How does a small protein hold on to a surface that is part oily and part charged? The site in question, on a C40 family peptidase from Actinomycetes, is built from loops and strands that set aromatic rings and prolines beside glutamates and a lysine. A binder has to cover the nonpolar patches without stranding the charges away from water or a partner.

The target sequence is: MGPLGDRIVSTAASFEGTPYVYGATGPSSFDCSGFTSYVFKKMGISLPRTAQQQYDAVQHISKSQAQPGDLVFMGGSDSIYHVAIYAGNNKIWTAPEPGESVKLGNMFGDVSFGRAR

The starting design, a helical minibinder of 84 residues, is: QNHMSEAEIELAQRMIVELRERTVERLRETDEDVEDIFDRAFDEVSEEHGGYEFDDFPDDIQNIIKYRKPRLTSGGAEELLAQR

Folding the sequences together gives this model.
């Protein structure tokens, strides 16, 4: 990922503490895919609105290929329920759920990785 | 799909927060299976809001709730407990 991946991660981190709101696309609040879309838009990369659409639109890669700045998807291939930004070291930048804010968190459940470039 | 007003979306978000809080509290208090705790909390929160059912929400909100179990059952309970 290199310098672009570093910029994606640092841009994601700059939104730490921004509240989760269902349907929100930023910058004052986000849902999970609104957050990834907003961060990637600042890099000149357009992502579709929903987590499932983002999963369908990106190059799927293995965990061993994943680098900071790649996308992490949670759920099955036809039932993606969450998307976040891989931060390296099994950590993600995520807008997690109502009552929480953008944070550096852990991956859990079924995960897969994608690259949007 | 059923579309919701802003007020209904705000209520749905509060119910999701209540569901999480109740589940985490009971995880701290008992050795019950996390899925049983979650399912009971799900029914209780719905009942407490006048029978407003989680199934009445848009699919995207239902998916947040429906798949919360994987976060809890894959070891995520410790992460949620640490946030408190």
């Amino acid at each position: 990922m290199g310098p672009l991946g570093d910029r994606i991660v640092s841009t994601a981190a700059s939104f730490e503490g921004t509240p989760y709101v269902y349907g929100a696309t930023g910058p004052s609040s986000f849902d999970c895919s609104g957050f990834t879309s907003y961060v990637f838009k600042k890099m000149g990369i357009s992502l579709p609105r929903t987590a499932q659409q983002q999963y369908d639109a990106v190059q799927h890669i293995s965990k061993s290929q994943a680098q900071p700045g790649d996308l992490v998807f949670m759920g099955g291939s036809d039932s993606i329920y969450h998307v976040a930004i891989y931060a390296g070291n099994n950590k993600i930048w995520t807008a997690p759920e109502p009552g929480e804010s953008v944070k550096l968190g852990n991956m859990f459940g079924d995960v897969s990785f994608g690259r949007a470039r | 799909q059923n579309h919701m007003s802003e007020a209904e979306i705000e209520l749905a978000q509060r119910m999701i927060v209540e569901l999480r809080e109740r589940t985490v509290e009971r995880l701290r208090e008992t050795d019950e299976d996390v899925e049983d705790i979650f399912d009971r909390a799900f029914d209780e929160v719905s009942e407490e809001h006048g029978g407003y059912e989680f199934d009445d929400f848009p699919d995207d909100i239902q998916n947040i709730i429906k798949y919360r179990k994987p976060r809890l059952t894959s070891g995520g309970a410790e992460e949620l407990l640490a946030q408190r």

Each step makes one swap in the best design so far and is judged against it. All structures and outcomes here are computed, and none has been confirmed by experiment. At the outset, the binder has no reliably predicted position on the target.

## Step 1: D60N

The predicted effect of D60N on binding is neutral. The swap, in the binder's helix 3, trades an aspartate for an uncharged side chain of nearly the same shape. Neither version settles convincingly on the target, so there are no trustworthy contacts to compare. D60 stays.

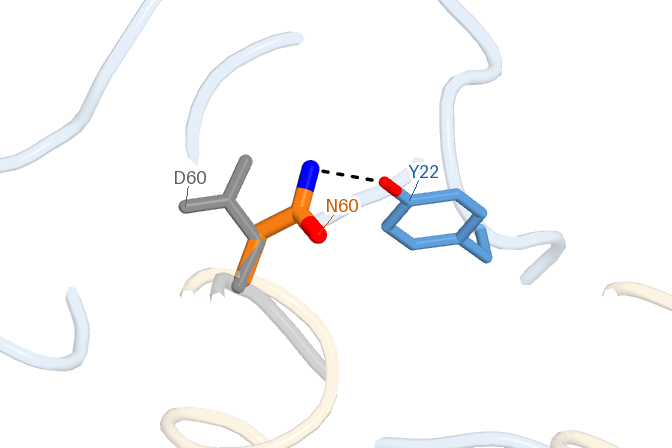
D60N near target Y22, with the old side chain in gray, the new one in orange and the target's residues in blue. Throughout, dashed lines are the polar contacts of just the one model drawn; the description keeps to bonds found in a majority of the models.

## Step 2: P58V

Against the target, the P58V form is predicted to perform worse than the best design so far. P58 lies in a binder loop, where its ring restricts the backbone in a way valine cannot. That restraint may matter, but with both placements uncertain, no contact explains the loss. The proline is retained.

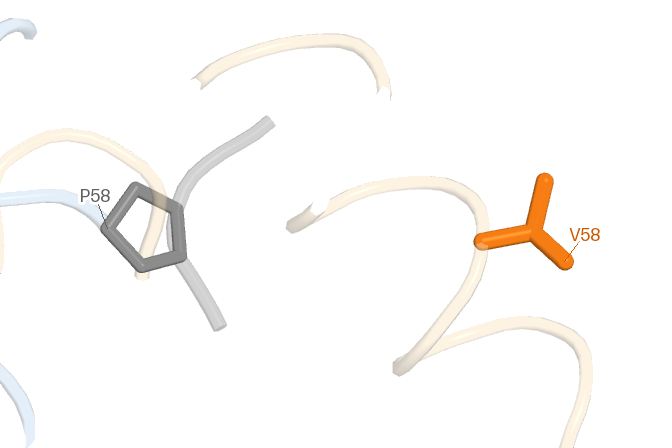
P58V, with the old binder laid onto the new pose and no target residue close enough to draw.

## Step 3: R20L

The R20L variant is one to drop, as it is expected to bind the target less well. It replaces a long, positively charged side chain on the binder's helix 1 with a shorter, oily one. The binder's position remains unresolved either way, so the loss cannot be traced to a particular interaction.

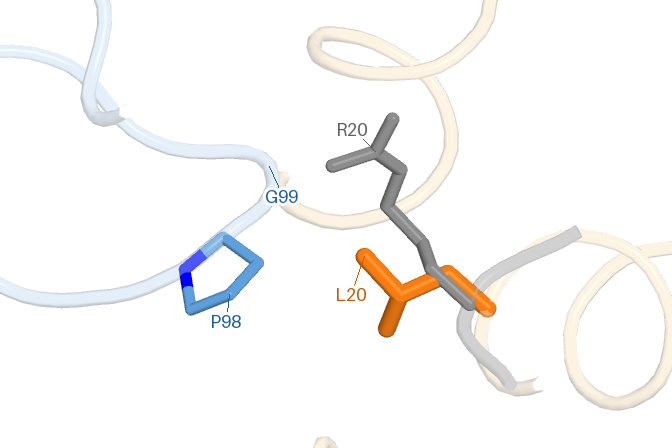
R20L beside target P98 and G99, with the old binder laid onto the new pose.

## Step 4: R71K

The model suggests that R71K leaves affinity about where it was. Lysine preserves the positive charge at this spot on the binder's helix 3, though with a smaller head group. A tie between two designs that both lack a dependable pose says little about what the position needs, and R71 remains.

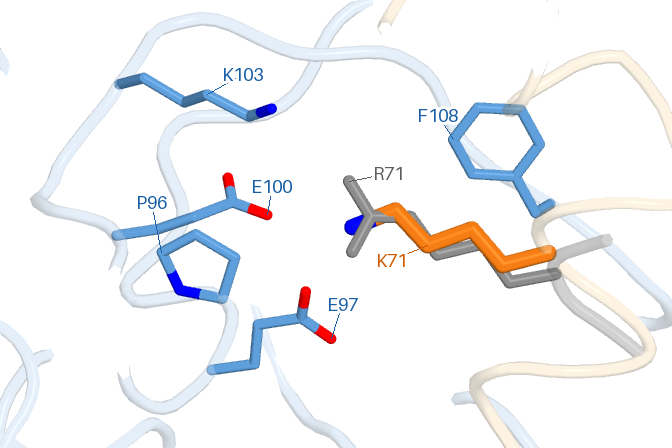
R71K among target P96, E97, E100, K103 and F108.

## Step 5: P58E

P58E brings a reduction in predicted binding. Again there is no settled interface to read. An oily valine and a charged glutamate have now both fallen short in this binder loop, which hints that losing the proline matters more than what replaces it. The starting design still stands.

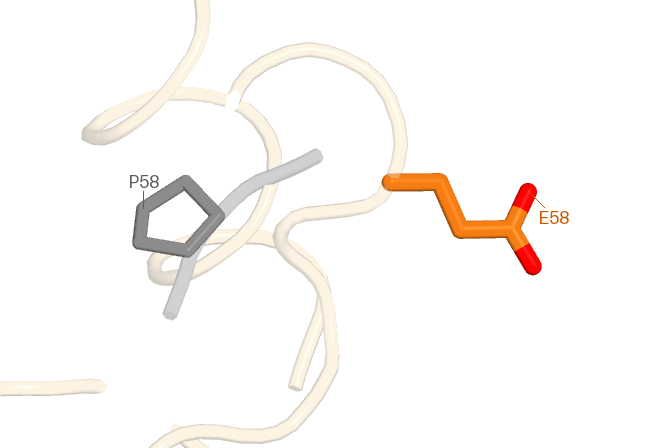
P58E, with the old binder superimposed on the new pose and no target residue within drawing range.

## Step 6: P70D

In the prediction, the P70D form outperforms the best design so far, and the binder now takes up a well-defined position. The new aspartate, on helix 3, rests against target Y81 and forms a hydrogen bond with it.

A carboxylate is a natural partner for a tyrosine hydroxyl. Proline also lacks the backbone NH that a regular helix uses for hydrogen bonding, so removing it may help helix 3 hold its shape. This one swap cannot separate the two explanations. P70D is carried forward.

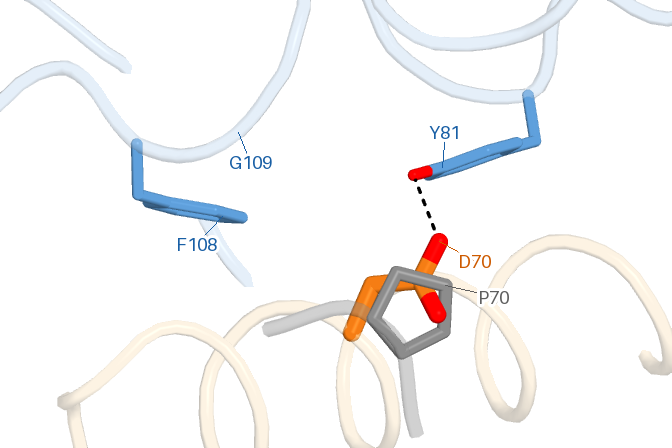
P70D with target Y81, F108 and G109.

## Step 7: R20Y

R20Y is a swap to discard, with weaker binding predicted. In the best design so far, binder R20 makes a salt bridge with target E100, lies against G99 and hydrogen bonds to that glycine's backbone. With tyrosine in its place, the binder's position becomes uncertain again.

Neither tyrosine nor the earlier leucine can offer a positive charge to this acidic loop, which plausibly explains why both trail arginine.

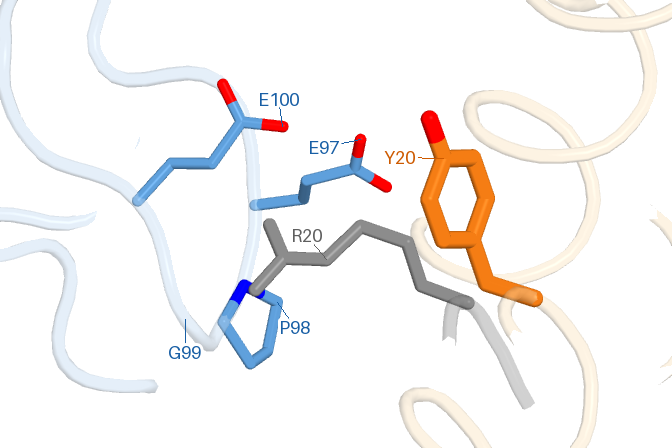
R20Y next to the target loop of E97, P98, G99 and E100.

## Step 8: K66L

The model suggests that K66L lowers affinity. Binder K66, on helix 3, leans on the ring of target Y81, as a lysine can through the nonpolar stretch of its side chain. Leucine might seem suited to the same job, yet the variant has no reliable placement. The contacts do not reveal why, and the lysine stays.

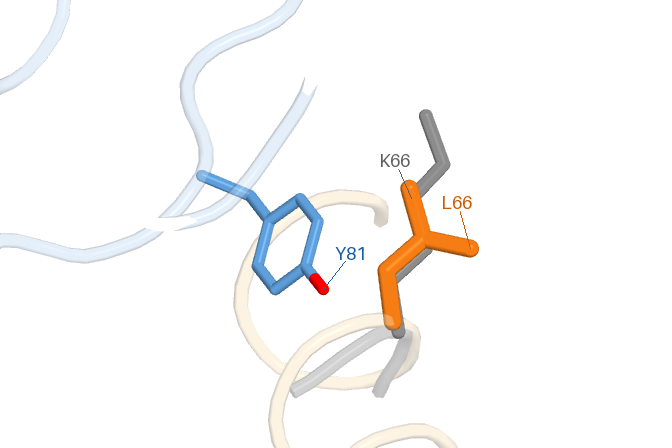
K66L beside target Y81.

## Step 9: R68V

The effect of R68V on predicted binding is a large improvement. Binder R68, on helix 3, both presses against target E97 and forms a salt bridge with it. Valine maintains the contact but gives up the charge pair.

The gains appear on the binder's helix 1, where R20 now lies against E97, forms a salt bridge to it and hydrogen bonds to the backbone of target P98. A likely reading is that the two arginines were competing for one glutamate, and the compact valine makes room for the better-placed one. A salt bridge can be worth giving up when another residue can take it over. R68V joins P70D.

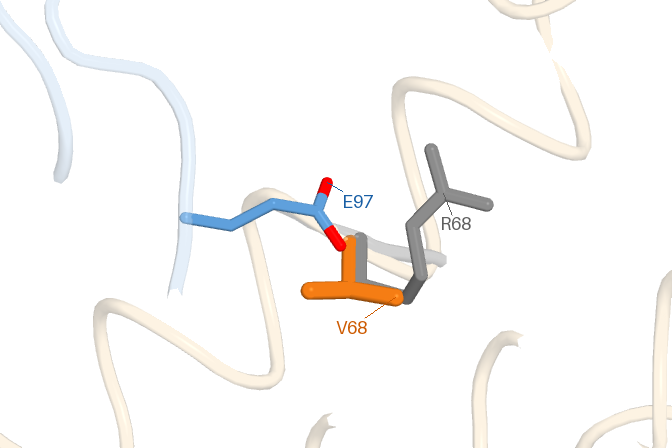
R68V beside target E97.

## Step 10: A12F

Against the target, the A12F form is expected to do better than the best design so far. Yet neither alanine nor phenylalanine at this helix 1 position makes lasting contact with the target. What changes is that binder M4, in a loop near the start of the chain, comes to rest on target Y22.

The benefit therefore looks indirect. The larger ring may adjust the binder's own packing so that M4 can reach the tyrosine, though the contacts do not establish this. The best design so far now carries A12F+R68V+P70D.

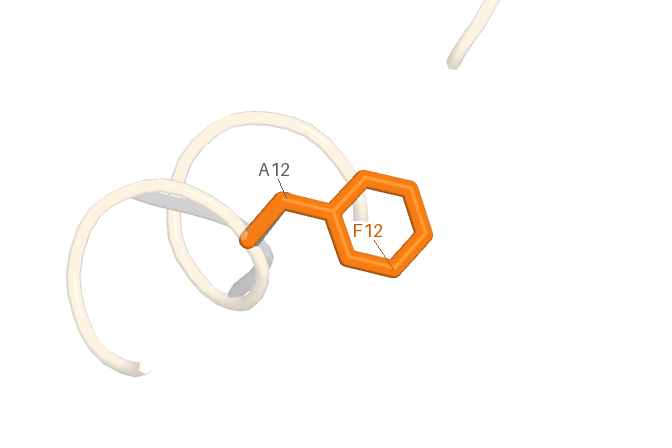
A12F, with no target residue near enough to be shown.

## Step 11: I9A

The I9A variant offers no real gain or loss in predicted binding. Binder I9, on helix 1, sits against target Y22, whereas the short alanine only grazes it. Binder M4, Q13, D60 and I61 also meet that ring in the best design so far, which may make this one contact dispensable. With nothing gained, I9 is kept.

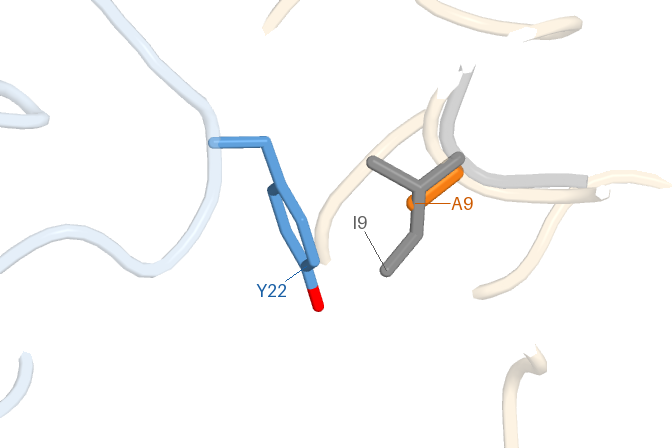
I9A near target Y22.

## Step 12: K66I

According to the model, K66I leaves affinity essentially unchanged. Isoleucine lies against target Y81 just as the binder's lysine does, so a positive charge does not seem necessary here.

That does not mean any oily residue will serve, since leucine fared worse in step 8. The difference could come from side-chain shape, or from the fact that leucine was tried before R68V and A12F were in place. K66 remains.

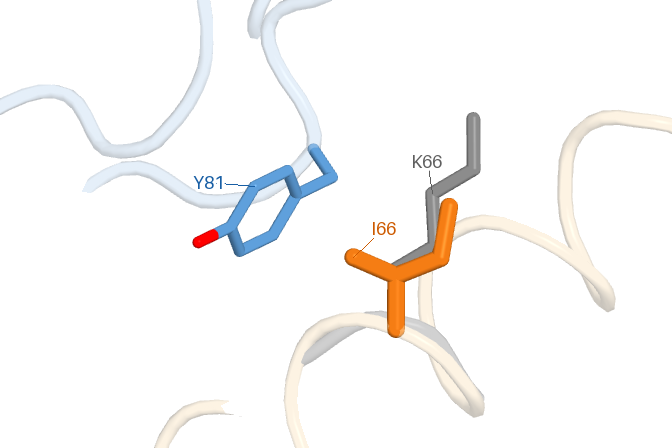
K66I against target Y81.

## Step 13: Y67M

Y67M causes a reduction in computed binding. Binder Y67, on helix 3, is at the heart of the interface, nestled among target M74, Y81, H82, P96, E97 and F108. Methionine still reaches most of these but loses M74 and P96.

The surroundings shift too. Binder I64 moves from target P98 to Y22, and K66 comes away from Y81. New hydrogen bonds, from binder S74 to the backbone of target G109 and from binder E79 to target N106, do not make up the difference. A slim, flexible chain apparently fills this space less well than a broad ring, and Y67 stays.

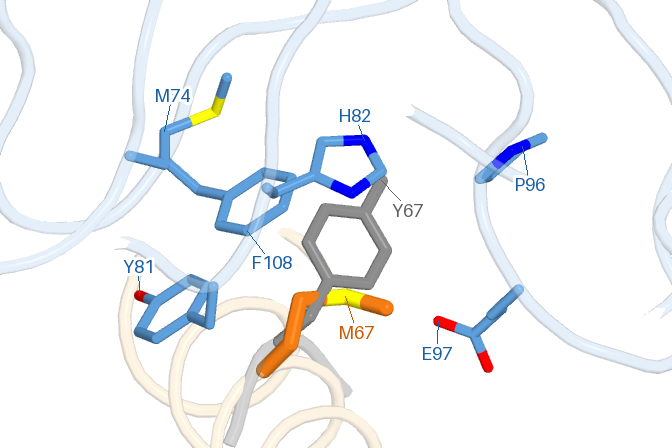
Y67M surrounded by target M74, Y81, H82, P96, E97 and F108.

## Step 14: R71V

The R71V form is predicted to perform far worse than the best design so far. Binder R71 forms salt bridges with target E97 and E100 and lies against F108, although it also comes close to the like-charged K103. Valine retains only the F108 contact. Elsewhere, binder Y67 loses its hold on F108, and binder E79, on helix 4, loses its salt bridge to target K103.

Pairing with the glutamates seems to outweigh any repulsion from K103. The tie with lysine in step 4 is compatible with a need for positive charge, though it came from an uncertain pose. Note also that arginine to valine helped at position 68, where R20 could take over the pairing, while here no new contact compensates. R71 is retained.

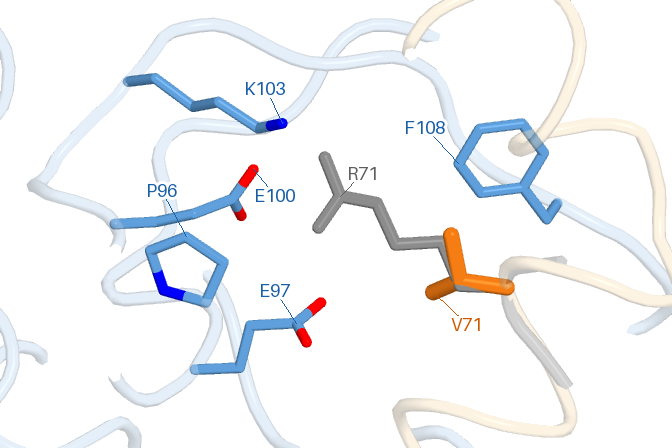
R71V with target P96, E97, E100, K103 and F108.

## Step 15: D60G

D60G comes out as neither a gain nor a loss in the prediction. Binder D60 touches target Y22 and hydrogen bonds to it, while glycine, having no side chain, hardly meets it. Binder I64 picks up contact with Y22, which may offset the loss. Together with the tie for asparagine in step 1, this suggests a tolerant position. D60 is left in place.

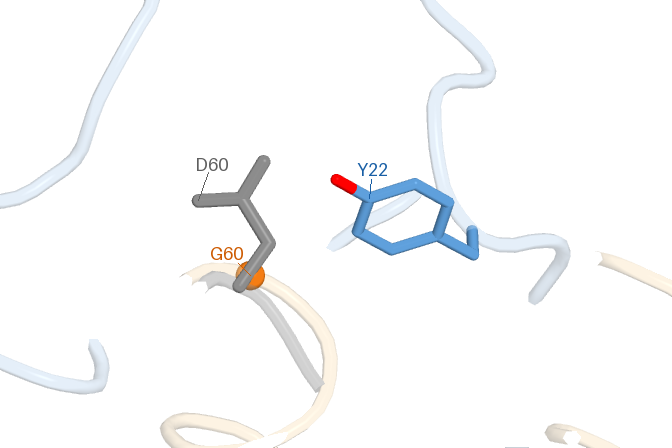
D60G beside target Y22.

## Step 16: Y67S

The model suggests that Y67S leaves affinity lower than before. Serine still touches target Y81 and makes a hydrogen bond to H82, but it gives up the tyrosine's contacts with M74, P96, E97 and F108. As with methionine, binder I64 leaves target P98 and binder S74 gains a hydrogen bond to the backbone of G109.

Both replacements point the same way: added hydrogen bonds do not appear to repay the loss of the ring's broad packing. The swap is not adopted.

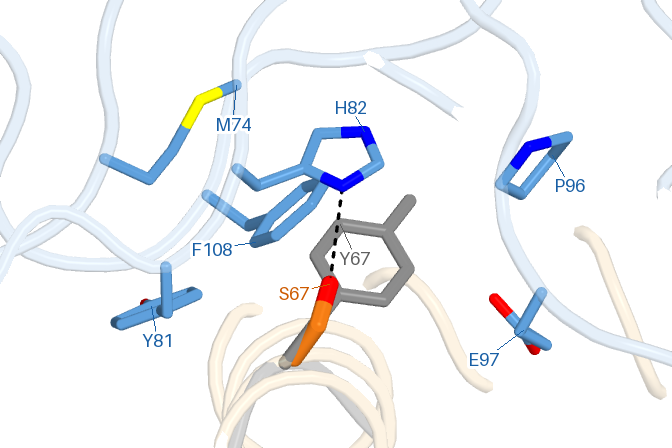
Y67S amid target M74, Y81, H82, P96, E97 and F108.

## What this target wants

The best design overall is A12F+R68V+P70D, which has a confidently modelled interface and is predicted to bind far better than the start.

Its sequence is: QNHMSEAEIELFQRMIVELRERTVERLRETDEDVEDIFDRAFDEVSEEHGGYEFDDFPDDIQNIIKYVKDRLTSGGAEELLAQR

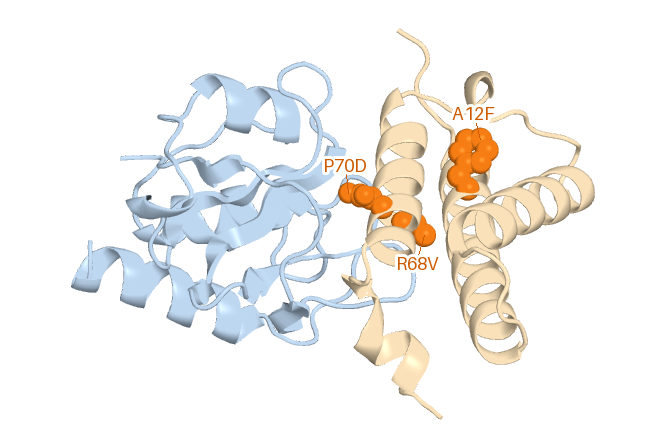
The final complex, with the target in pale blue, the binder in pale orange and the side chains that differ from the start as orange spheres.

The predictions favor a binder that meets this site with helices 1 and 3, combining aromatic packing with well-placed positive charge. Position 67 is best served by a large ring, here tyrosine, reaching from target M74, Y81 and H82 across to P96, E97 and F108. Arginines at binder positions 20 and 71 pair with target E97 and E100. Beside them, a compact valine at 68 is preferred to another arginine, and aspartate at 70 supplies a hydrogen bond to target Y81.

Around this core, binder Q13, I16, V17 and I64 cover target P98, and E79 pairs with target K103, though none of these was varied. Phenylalanine at binder position 12 seems to help indirectly. The contacts that positions 9 and 60 make with target Y22 look individually dispensable, and position 66 accepts lysine or isoleucine.

The predictions argue against removing the positive charge at 20 or 71, shrinking the ring at 67, or leaving a proline at 70. On less certain evidence, they also disfavor leucine at 66 and replacing the loop proline at 58.